Biochemist: The target is the transposase of ISMdi14, an IS110 family element from Alphaproteobacteria.

Target sequence: MDYFAGLDVSLEKTHVCVLDREGEIIAEAIAASTPEAIGETLDQAPACKVVVFETGRMAPMLYHGLAERGVPVVCIESRQAYQALKTLATHKTDRN

Starting minibinder: MKTFNVELTAGEVAAGRKIAGEEHKKLWAKFDEYEAAVQKIIATGKGFTDKDLAELNKMAAAPMTNLMLVLHLNHKLKALQQQ

Predicted structure:
Amino acid sequence: MDYFAGLDVSLEKTHVCVLDREGEIIAEAIAASTPEAIGETLDQAPACKVVVFETGRMAPMLYHGLAERGVPVVCIESRQAYQALKTLATHKTDRN
Amino acid sequence: MKTFNVELTAGEVAAGRKIAGEEHKKLWAKFDEYEAAVQKIIATGKGFTDKDLAELNKMAAAPMTNLMLVLHLNHKLKALQQQ
């Protein structure tokens, strides 16, 4: 079972989106932008092989905090790929 | 974000989906390697050092970037085939 998560981090809130191998959304939630809240949200979803968010946000504290919790977190620099993730999440939501 | 309007033949769409499907498989194989590296560090019980995190990020960043692009492209190509 292959899952991954995307985090859309804002100052106070983070949109957590868990996707399957084919990019279908299987879970969504809004969490406080803290390692604890995001980690708890991820714990209630299927285990993800990787959790991704874009650099250039409040990333250093979340990155280290999530890693300390054992979350396999990756920061990416590609705005295009991050926007593709957001489009996948929006497309599925709009269809519902 | 700059977008484009292009015309594609049915053959081009089908070829694009085949290429994207092959890359999708390769990218997920790279995540199997990443997951094994993560689990090896977790098994030590000592947490992640900054060096561990940098090496893991270097391992997964490009594959993750490419996976998201491939999934997005394949969704678009699938929509074109359904028209």
């Amino acid at each position: 079972m292959d899952y991954f998560a995307g985090l859309d981090v804002s100052l106070e809130k983070t949109h957590v989106c868990v996707l399957d191998r084919e990019g279908e959304i299987i879970a969504e939630a809004i969490a406080a932008s803290t390692p604890e809240a995001i980690g708890e949200t991820l714990d209630q979803a299927p285990a993800c092989k990787v959790v991704v968010f874009e650099t250039g946000r409040m990333a250093p504290m979340l990155y280290h905090g999530l890693a300390e919790r054992g979350v396999p977190v990756v920061c990416i620099e590609s705005r295009q790929a991050y926007q593709a993730l957001k489009t996948l999440a929006t497309h599925k939501t709009d269809r519902n | 974000m700059k977008t484009f309007n292009v015309e594609l033949t049915a053959g081009e769409v089908a070829a694009g989906r085949k290429i994207a499907g092959e890359e999708h498989k390769k990218l997920w194989a790279k995540f199997d390697e990443y997951e094994a590296a993560v689990q090896k560090i977790i098994a030590t019980g000592k947490g992640f050092t900054d060096k561990d995190l940098a090496e893991l990020n270097k391992m997964a960043a490009a594959p993750m970037t490419n996976l998201m692009l491939v999934l997005h492209l394949n969704h678009k190509l699938k929509a074109l085939q359904q028209q």

All structures and effects on binding here are computed rather than measured.

The first mutation is F31L, in the binder's first helix, where Phe31 rests on the target's Val50. Is it an improvement?

Structural biologist: Yes, a large predicted improvement, and it becomes the baseline. Leu31 only grazes the target's Lys49 and Val50, so its contacts don't explain the gain. Perhaps the smaller side chain lets its neighbours settle better.

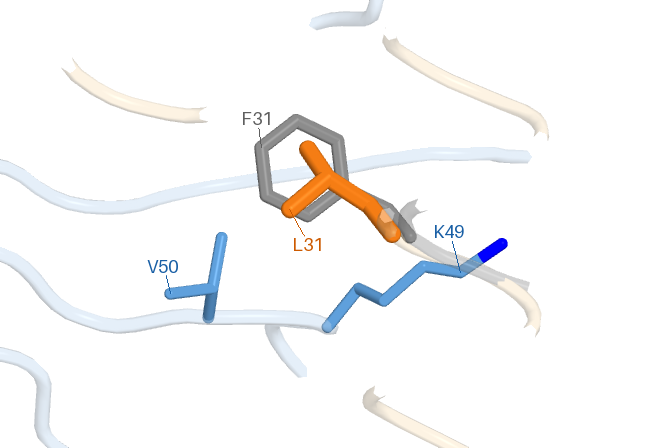
F31L, with the old side chain gray, the new one orange, and target residues Lys49 and Val50 blue. Here and below, any dashes link polar atoms that lie close in one sampled model; the discussion ignores those that don't recur across predictions.

Biochemist: The binder's Trp28 lies against the target's Asp2, Phe4, Arg21 and Lys49, and its Ala60, in the second helix, meets target Val74. What happens to affinity with W28S+A60F?

Structural biologist: Predicted affinity falls sharply, and no reliable bound structure emerges. Serine may sacrifice a broad contact surface, or phenylalanine may crowd a tight spot; this mutant can't separate the two.

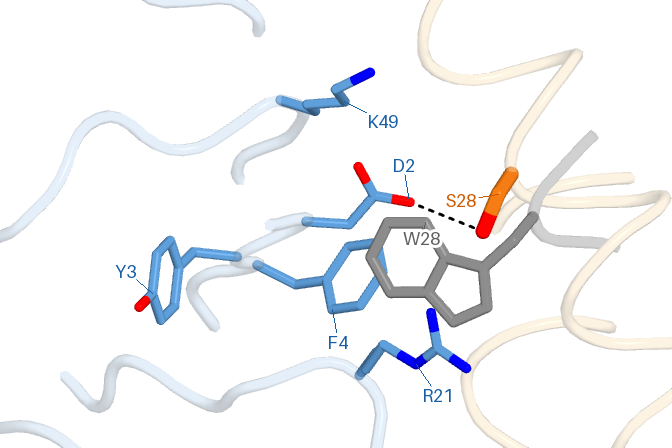
W28S beside target residues Asp2, Tyr3, Phe4, Arg21 and Lys49.

Biochemist: Met68, in the binder's second helix, touches the target's Val52, Ala81 and Leu85. Is M68L positive, negative or null for affinity?

Structural biologist: Null, the prediction suggests. Leu68 trades target Val52 for Phe4, which the binder's Leu67 stops touching. Either hydrophobic side chain seems to suit this patch, and methionine stays.

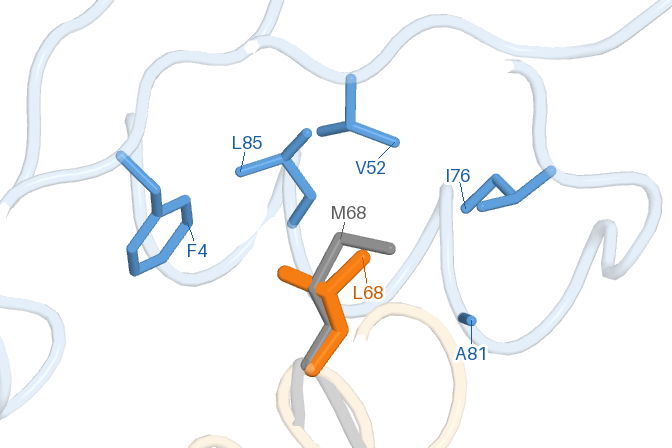
M68L among target residues Phe4, Val52, Ile76, Ala81 and Leu85.

Biochemist: The binder's His24, in the first helix, leans on target Arg21 and hydrogen-bonds to its backbone. Its His72, in the second, contacts target Ala84 and Thr87. Does H24R+H72A loosen the hold?

Structural biologist: No, the modelled hold is about the same, and neither mutation is kept. Arg24 forms a salt bridge with target Glu22 but nears the like charge of Arg21, effects that may cancel. Ala72 retains only target Ala84, while the binder's Trp28 adds contact with target Tyr3 and a hydrogen bond to Arg21's backbone.

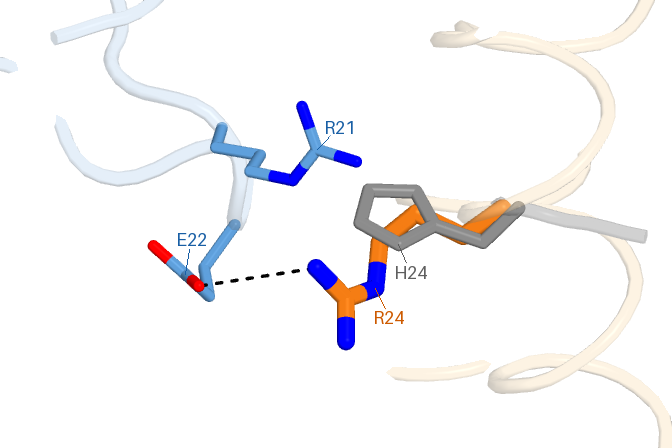
H24R with target residues Arg21 and Glu22.

Biochemist: Weaker or stronger with A60G, which removes the binder methyl group resting on target Val74?

Structural biologist: Weaker, by prediction, so alanine stays. Gly60 hardly reaches that valine. Binder residues Leu31, Tyr34 and Val38 gain contacts, but these apparently can't offset the lost packing and glycine's tendency to destabilize helices.

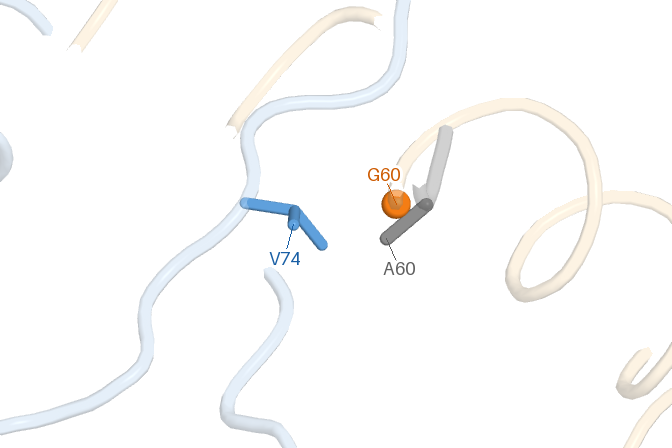
A60G opposite target residue Val74.

Biochemist: The binder's Leu31 brushes target Lys49 and Val50, and its Leu69, in the second helix, sits against target Gln80 and Ala81. Where does L31F+L69P stand relative to the baseline?

Structural biologist: Far behind in predicted binding, with no dependable placement on the target. Restoring phenylalanine undoes the earlier gain, which could be explanation enough. Proline may also distort the helix.

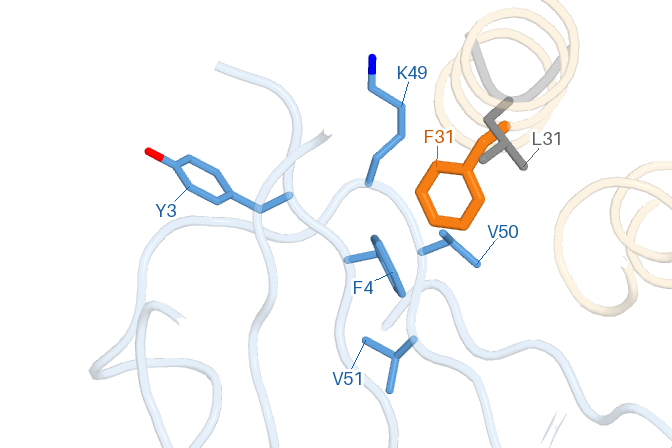
L31F laid onto the earlier design's pose, near target residues Phe4, Lys49 and Val50.

Biochemist: Met64, in the binder's second helix, nestles among the target's Phe4, Val50 and Val52. Does M64R improve on the baseline?

Structural biologist: No, it's predicted to be a big step backward, and the bound arrangement becomes uncertain. Burying a charge among those nonpolar side chains is probably too costly.

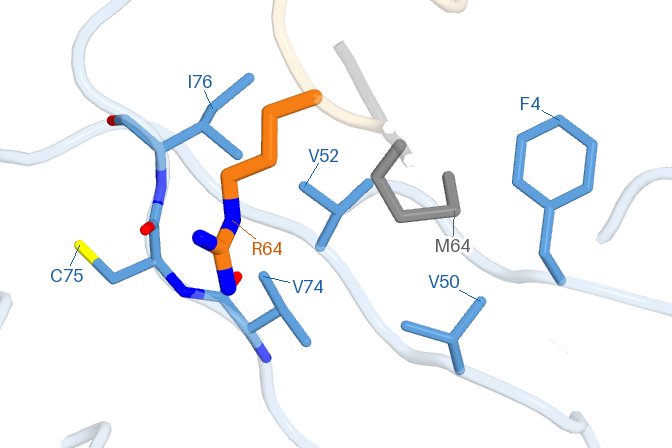
M64R laid onto the earlier design's pose, among target residues Phe4, Val50, Val52 and Ile76.

Biochemist: The binder's Asp32, in the first helix, forms a salt bridge with target Lys49 but lies near the similarly charged Asp2. Its His72 touches target Ala84 and Thr87. How does affinity respond to D32T+H72N?

Structural biologist: Computed affinity holds steady, leaving the baseline unchanged. Thr32 hydrogen-bonds to target Lys49, perhaps trading attraction for less repulsion, and Asn72 keeps only target Ala84. Added contacts from the binder's Val38, Phe48 and Asn57 bring no net advantage.

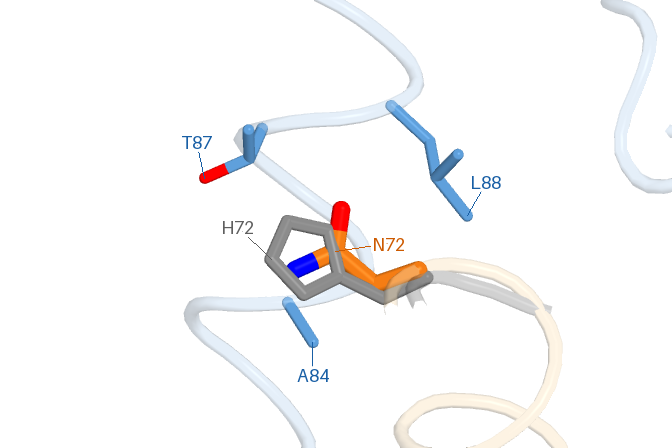
H72N with target residues Ala84, Thr87 and Leu88.

Biochemist: How would you rate H24W, replacing the binder histidine that bonds to the backbone of target Arg21: positive, negative or null?

Structural biologist: Strongly negative for predicted affinity. The complex can't be modelled with confidence. Since arginine is tolerated here in a double mutant, the trouble may be tryptophan's wide, rigid ring.

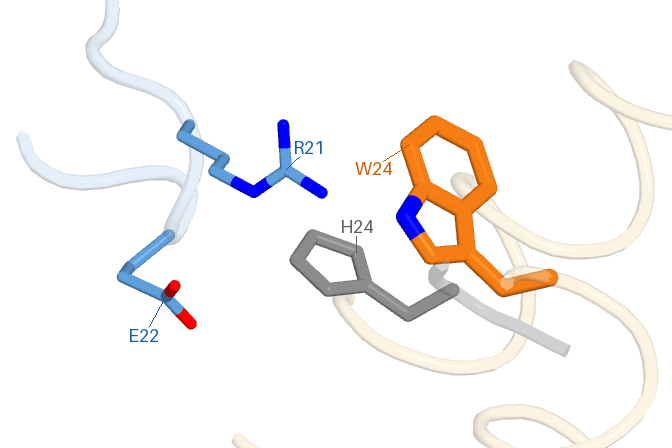
H24W laid onto the earlier design's pose, beside target residues Arg21 and Glu22.

Biochemist: Asp50, in the binder's second helix, just reaches target His64, while the binder's Met64 contacts target Phe4, Val50 and Val52. Does D50Q+M64I reduce the hold?

Structural biologist: No, the expected hold is essentially unaffected, and the baseline stands. Gln50 hydrogen-bonds to target His64, Ile64 keeps methionine's partners, and the binder's Trp28 and Leu31 gain packing. The site around binder position 64 seems to need hydrophobic character more than one exact shape.

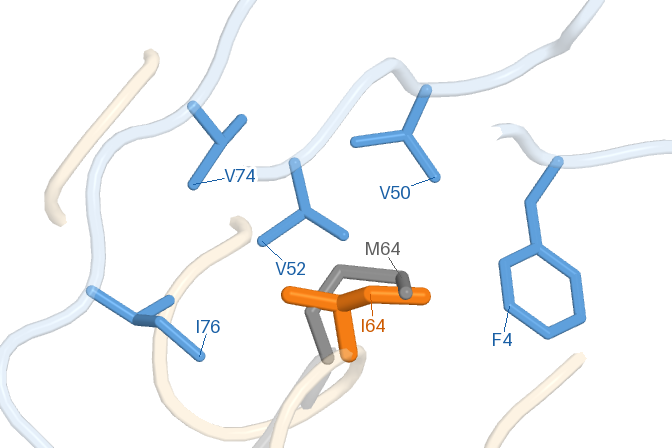
M64I among target residues Phe4, Val50, Val52, Val74 and Ile76.

Biochemist: D50E alone lengthens that binder aspartate at the edge of target His64. Weaker or stronger?

Structural biologist: Neither, as computed, so aspartate stays. Glu50 hydrogen-bonds to the histidine, while the binder's Leu71 loses target Leu88. A peripheral hydrogen bond probably earns little because water competes for it.

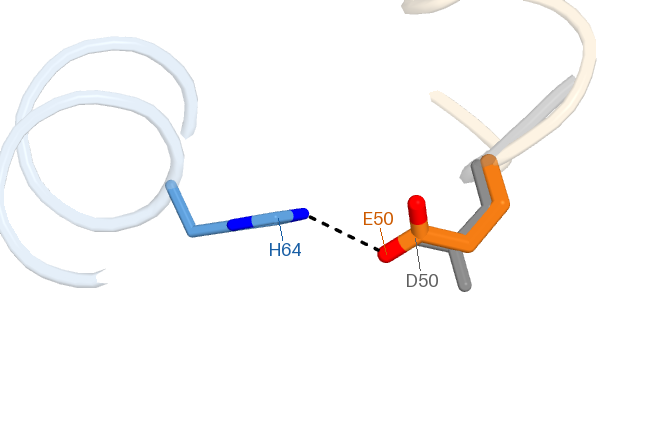
D50E next to target residue His64.

Biochemist: H24W+D32M changes the binder histidine against target Arg21 and the aspartate paired with target Lys49. Where does this mutant stand?

Structural biologist: Far behind the baseline in the predictions, without a trustworthy bound structure. H24W alone does similar damage, so methionine offers no evident rescue and its own effect is unclear.

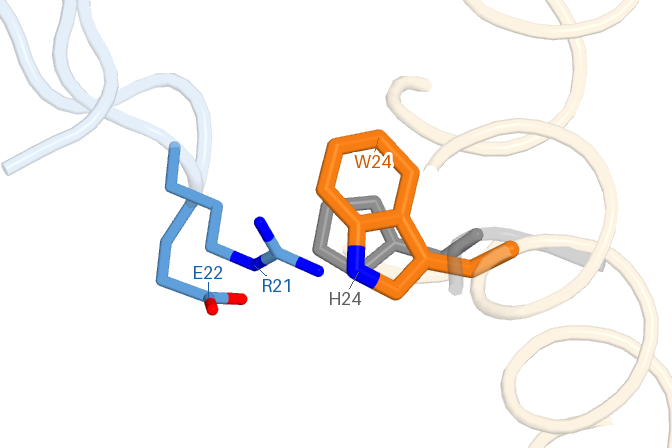
H24W from the double mutant, laid onto the earlier design's pose near target residues Arg21 and Glu22.

Biochemist: Tyr34, in the binder's first helix, covers target Val50, Pro72 and Val74 and hydrogen-bonds to that proline's backbone. Asn57, in its second, touches target Tyr63 and Val74 and bonds to the backbone of Cys75. Is Y34R+N57Q an improvement?

Structural biologist: No, it's a large predicted setback, leaving the binder's placement unresolved. Losing the aromatic ring could matter, or the longer glutamine could misalign the backbone bond. Neither is tested alone.

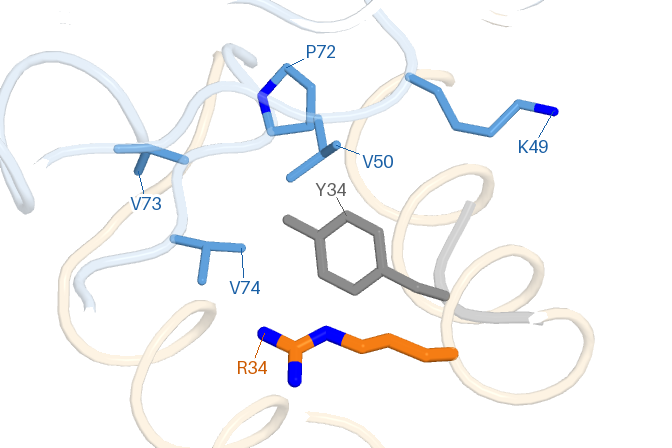
Y34R laid onto the earlier design's pose, near target residues Val50, Pro72, Val73 and Val74.

Biochemist: In the baseline, the binder's Val38, in the first helix, has no consistent target contact, and its His72 meets target Ala84 and Thr87. What happens to affinity with V38R+H72S?

Structural biologist: Predicted affinity rises, and this mutant becomes the baseline. Arg38 lies along target Pro72 and hydrogen-bonds to the backbone of Gly70, while Ser72 keeps target Ala84. The binder's Met1 and Leu31 also settle against target Gln80 and Val50, respectively. Arginine's reach is a plausible cause, but the credit belongs to the pair.

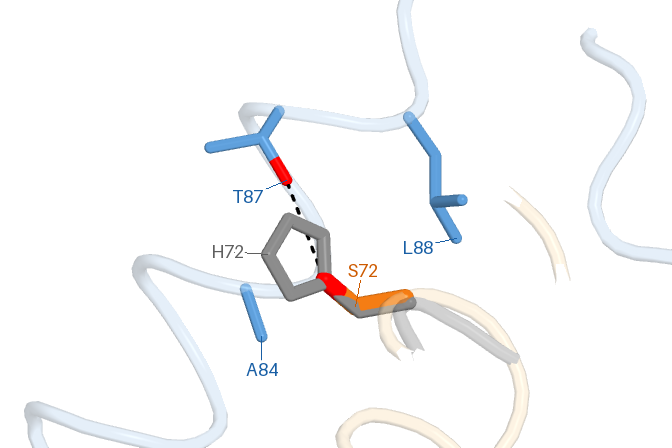
H72S with target residues Ala84, Thr87 and Leu88.

Biochemist: Y34R+M68L replaces the binder tyrosine over target Val50, Pro72 and Val74, and the methionine against target Val52, Ala81 and Leu85. Positive, negative or null?

Structural biologist: Most likely null, by prediction, and neither is carried forward. Arg34 hydrogen-bonds to the backbones of target Pro72 and Val73, possibly compensating for lost packing, and Leu68 again swaps target Val52 for Phe4. The binder's Glu35 loses its salt bridge, and its Leu67 and Ser72 lose contacts. This tolerance casts suspicion on N57Q in the earlier pair, though the baseline differs.

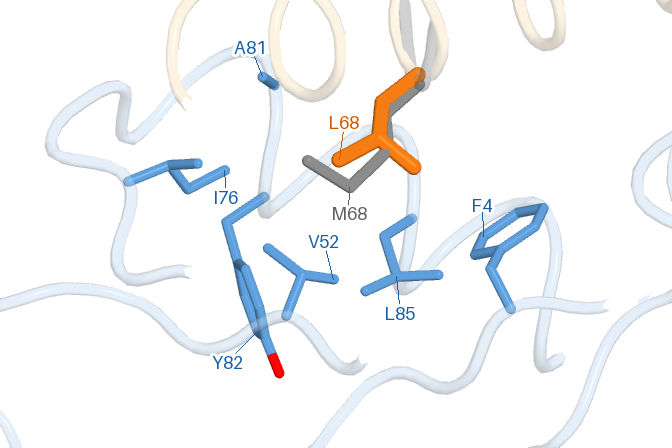
M68L from the double mutant, among target residues Phe4, Val52, Ala81 and Leu85.

Biochemist: The binder's Arg38 engages target Gly70 and Pro72. Its Leu53, in the second helix, touches target Tyr63 and Ala67, and its own backbone hydrogen-bonds to that tyrosine. Does R38T+L53V weaken the hold?

Structural biologist: Yes, the predicted hold is reduced. Thr38 keeps target Pro72 but loses the Gly70 bond, and Val53 retains only packing against target Tyr63. The binder's loop residue Phe48 picks up target Ala67 and Gly70, while its Leu31 slips off target Val50. Either shorter side chain may lack the necessary reach.

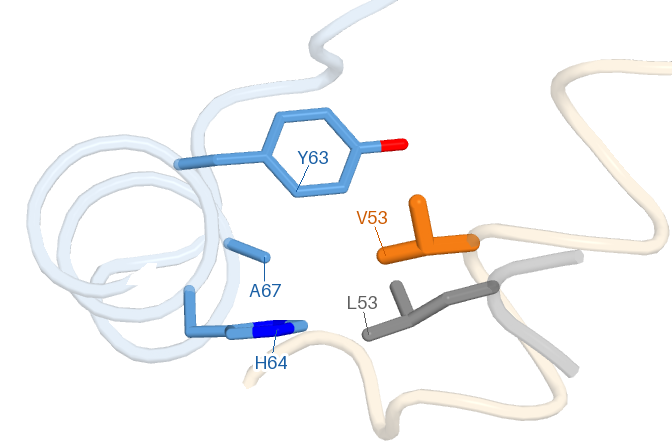
L53V with target residues Tyr63, His64 and Ala67.

Biochemist: Which design comes out best overall?

Structural biologist: The one carrying F31L+V38R+H72S, predicted to bind far better than the start.

Final sequence: MKTFNVELTAGEVAAGRKIAGEEHKKLWAKLDEYEAARQKIIATGKGFTDKDLAELNKMAAAPMTNLMLVLSLNHKLKALQQQ

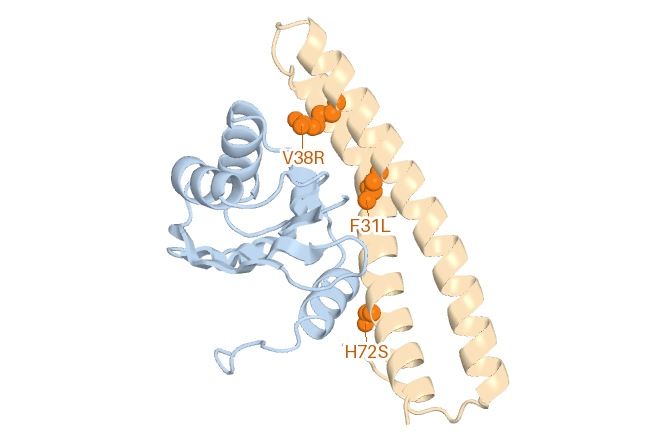
The final complex, with the target pale blue, the binder pale orange and side chains that differ from the start as orange spheres.

Biochemist: So what does this target want from a binder?

Structural biologist: The predictions favor a hydrophobic helical face over the target's strand residues Phe4, Val50, Val52 and Val74. On the binder, that means leucine over phenylalanine at 31, alanine over glycine at 60, methionine or isoleucine at 64, and methionine or leucine at 68. Its Trp28 and Leu53 look worth keeping, though each is changed only in a pair.

Around that core, the favored design hydrogen-bonds to the target's backbone through binder residues His24, Tyr34, Arg38 and Asn57, with arginine apparently acceptable at 24 and 34. Binder positions 32, 50 and 72 seem more forgiving of polar replacements. The predictions argue against a charge at binder position 64, tryptophan at 24, and shortening 38 and 53 together, with weaker evidence against glutamine at 57. Proline within the second helix remains a risk on chemical grounds.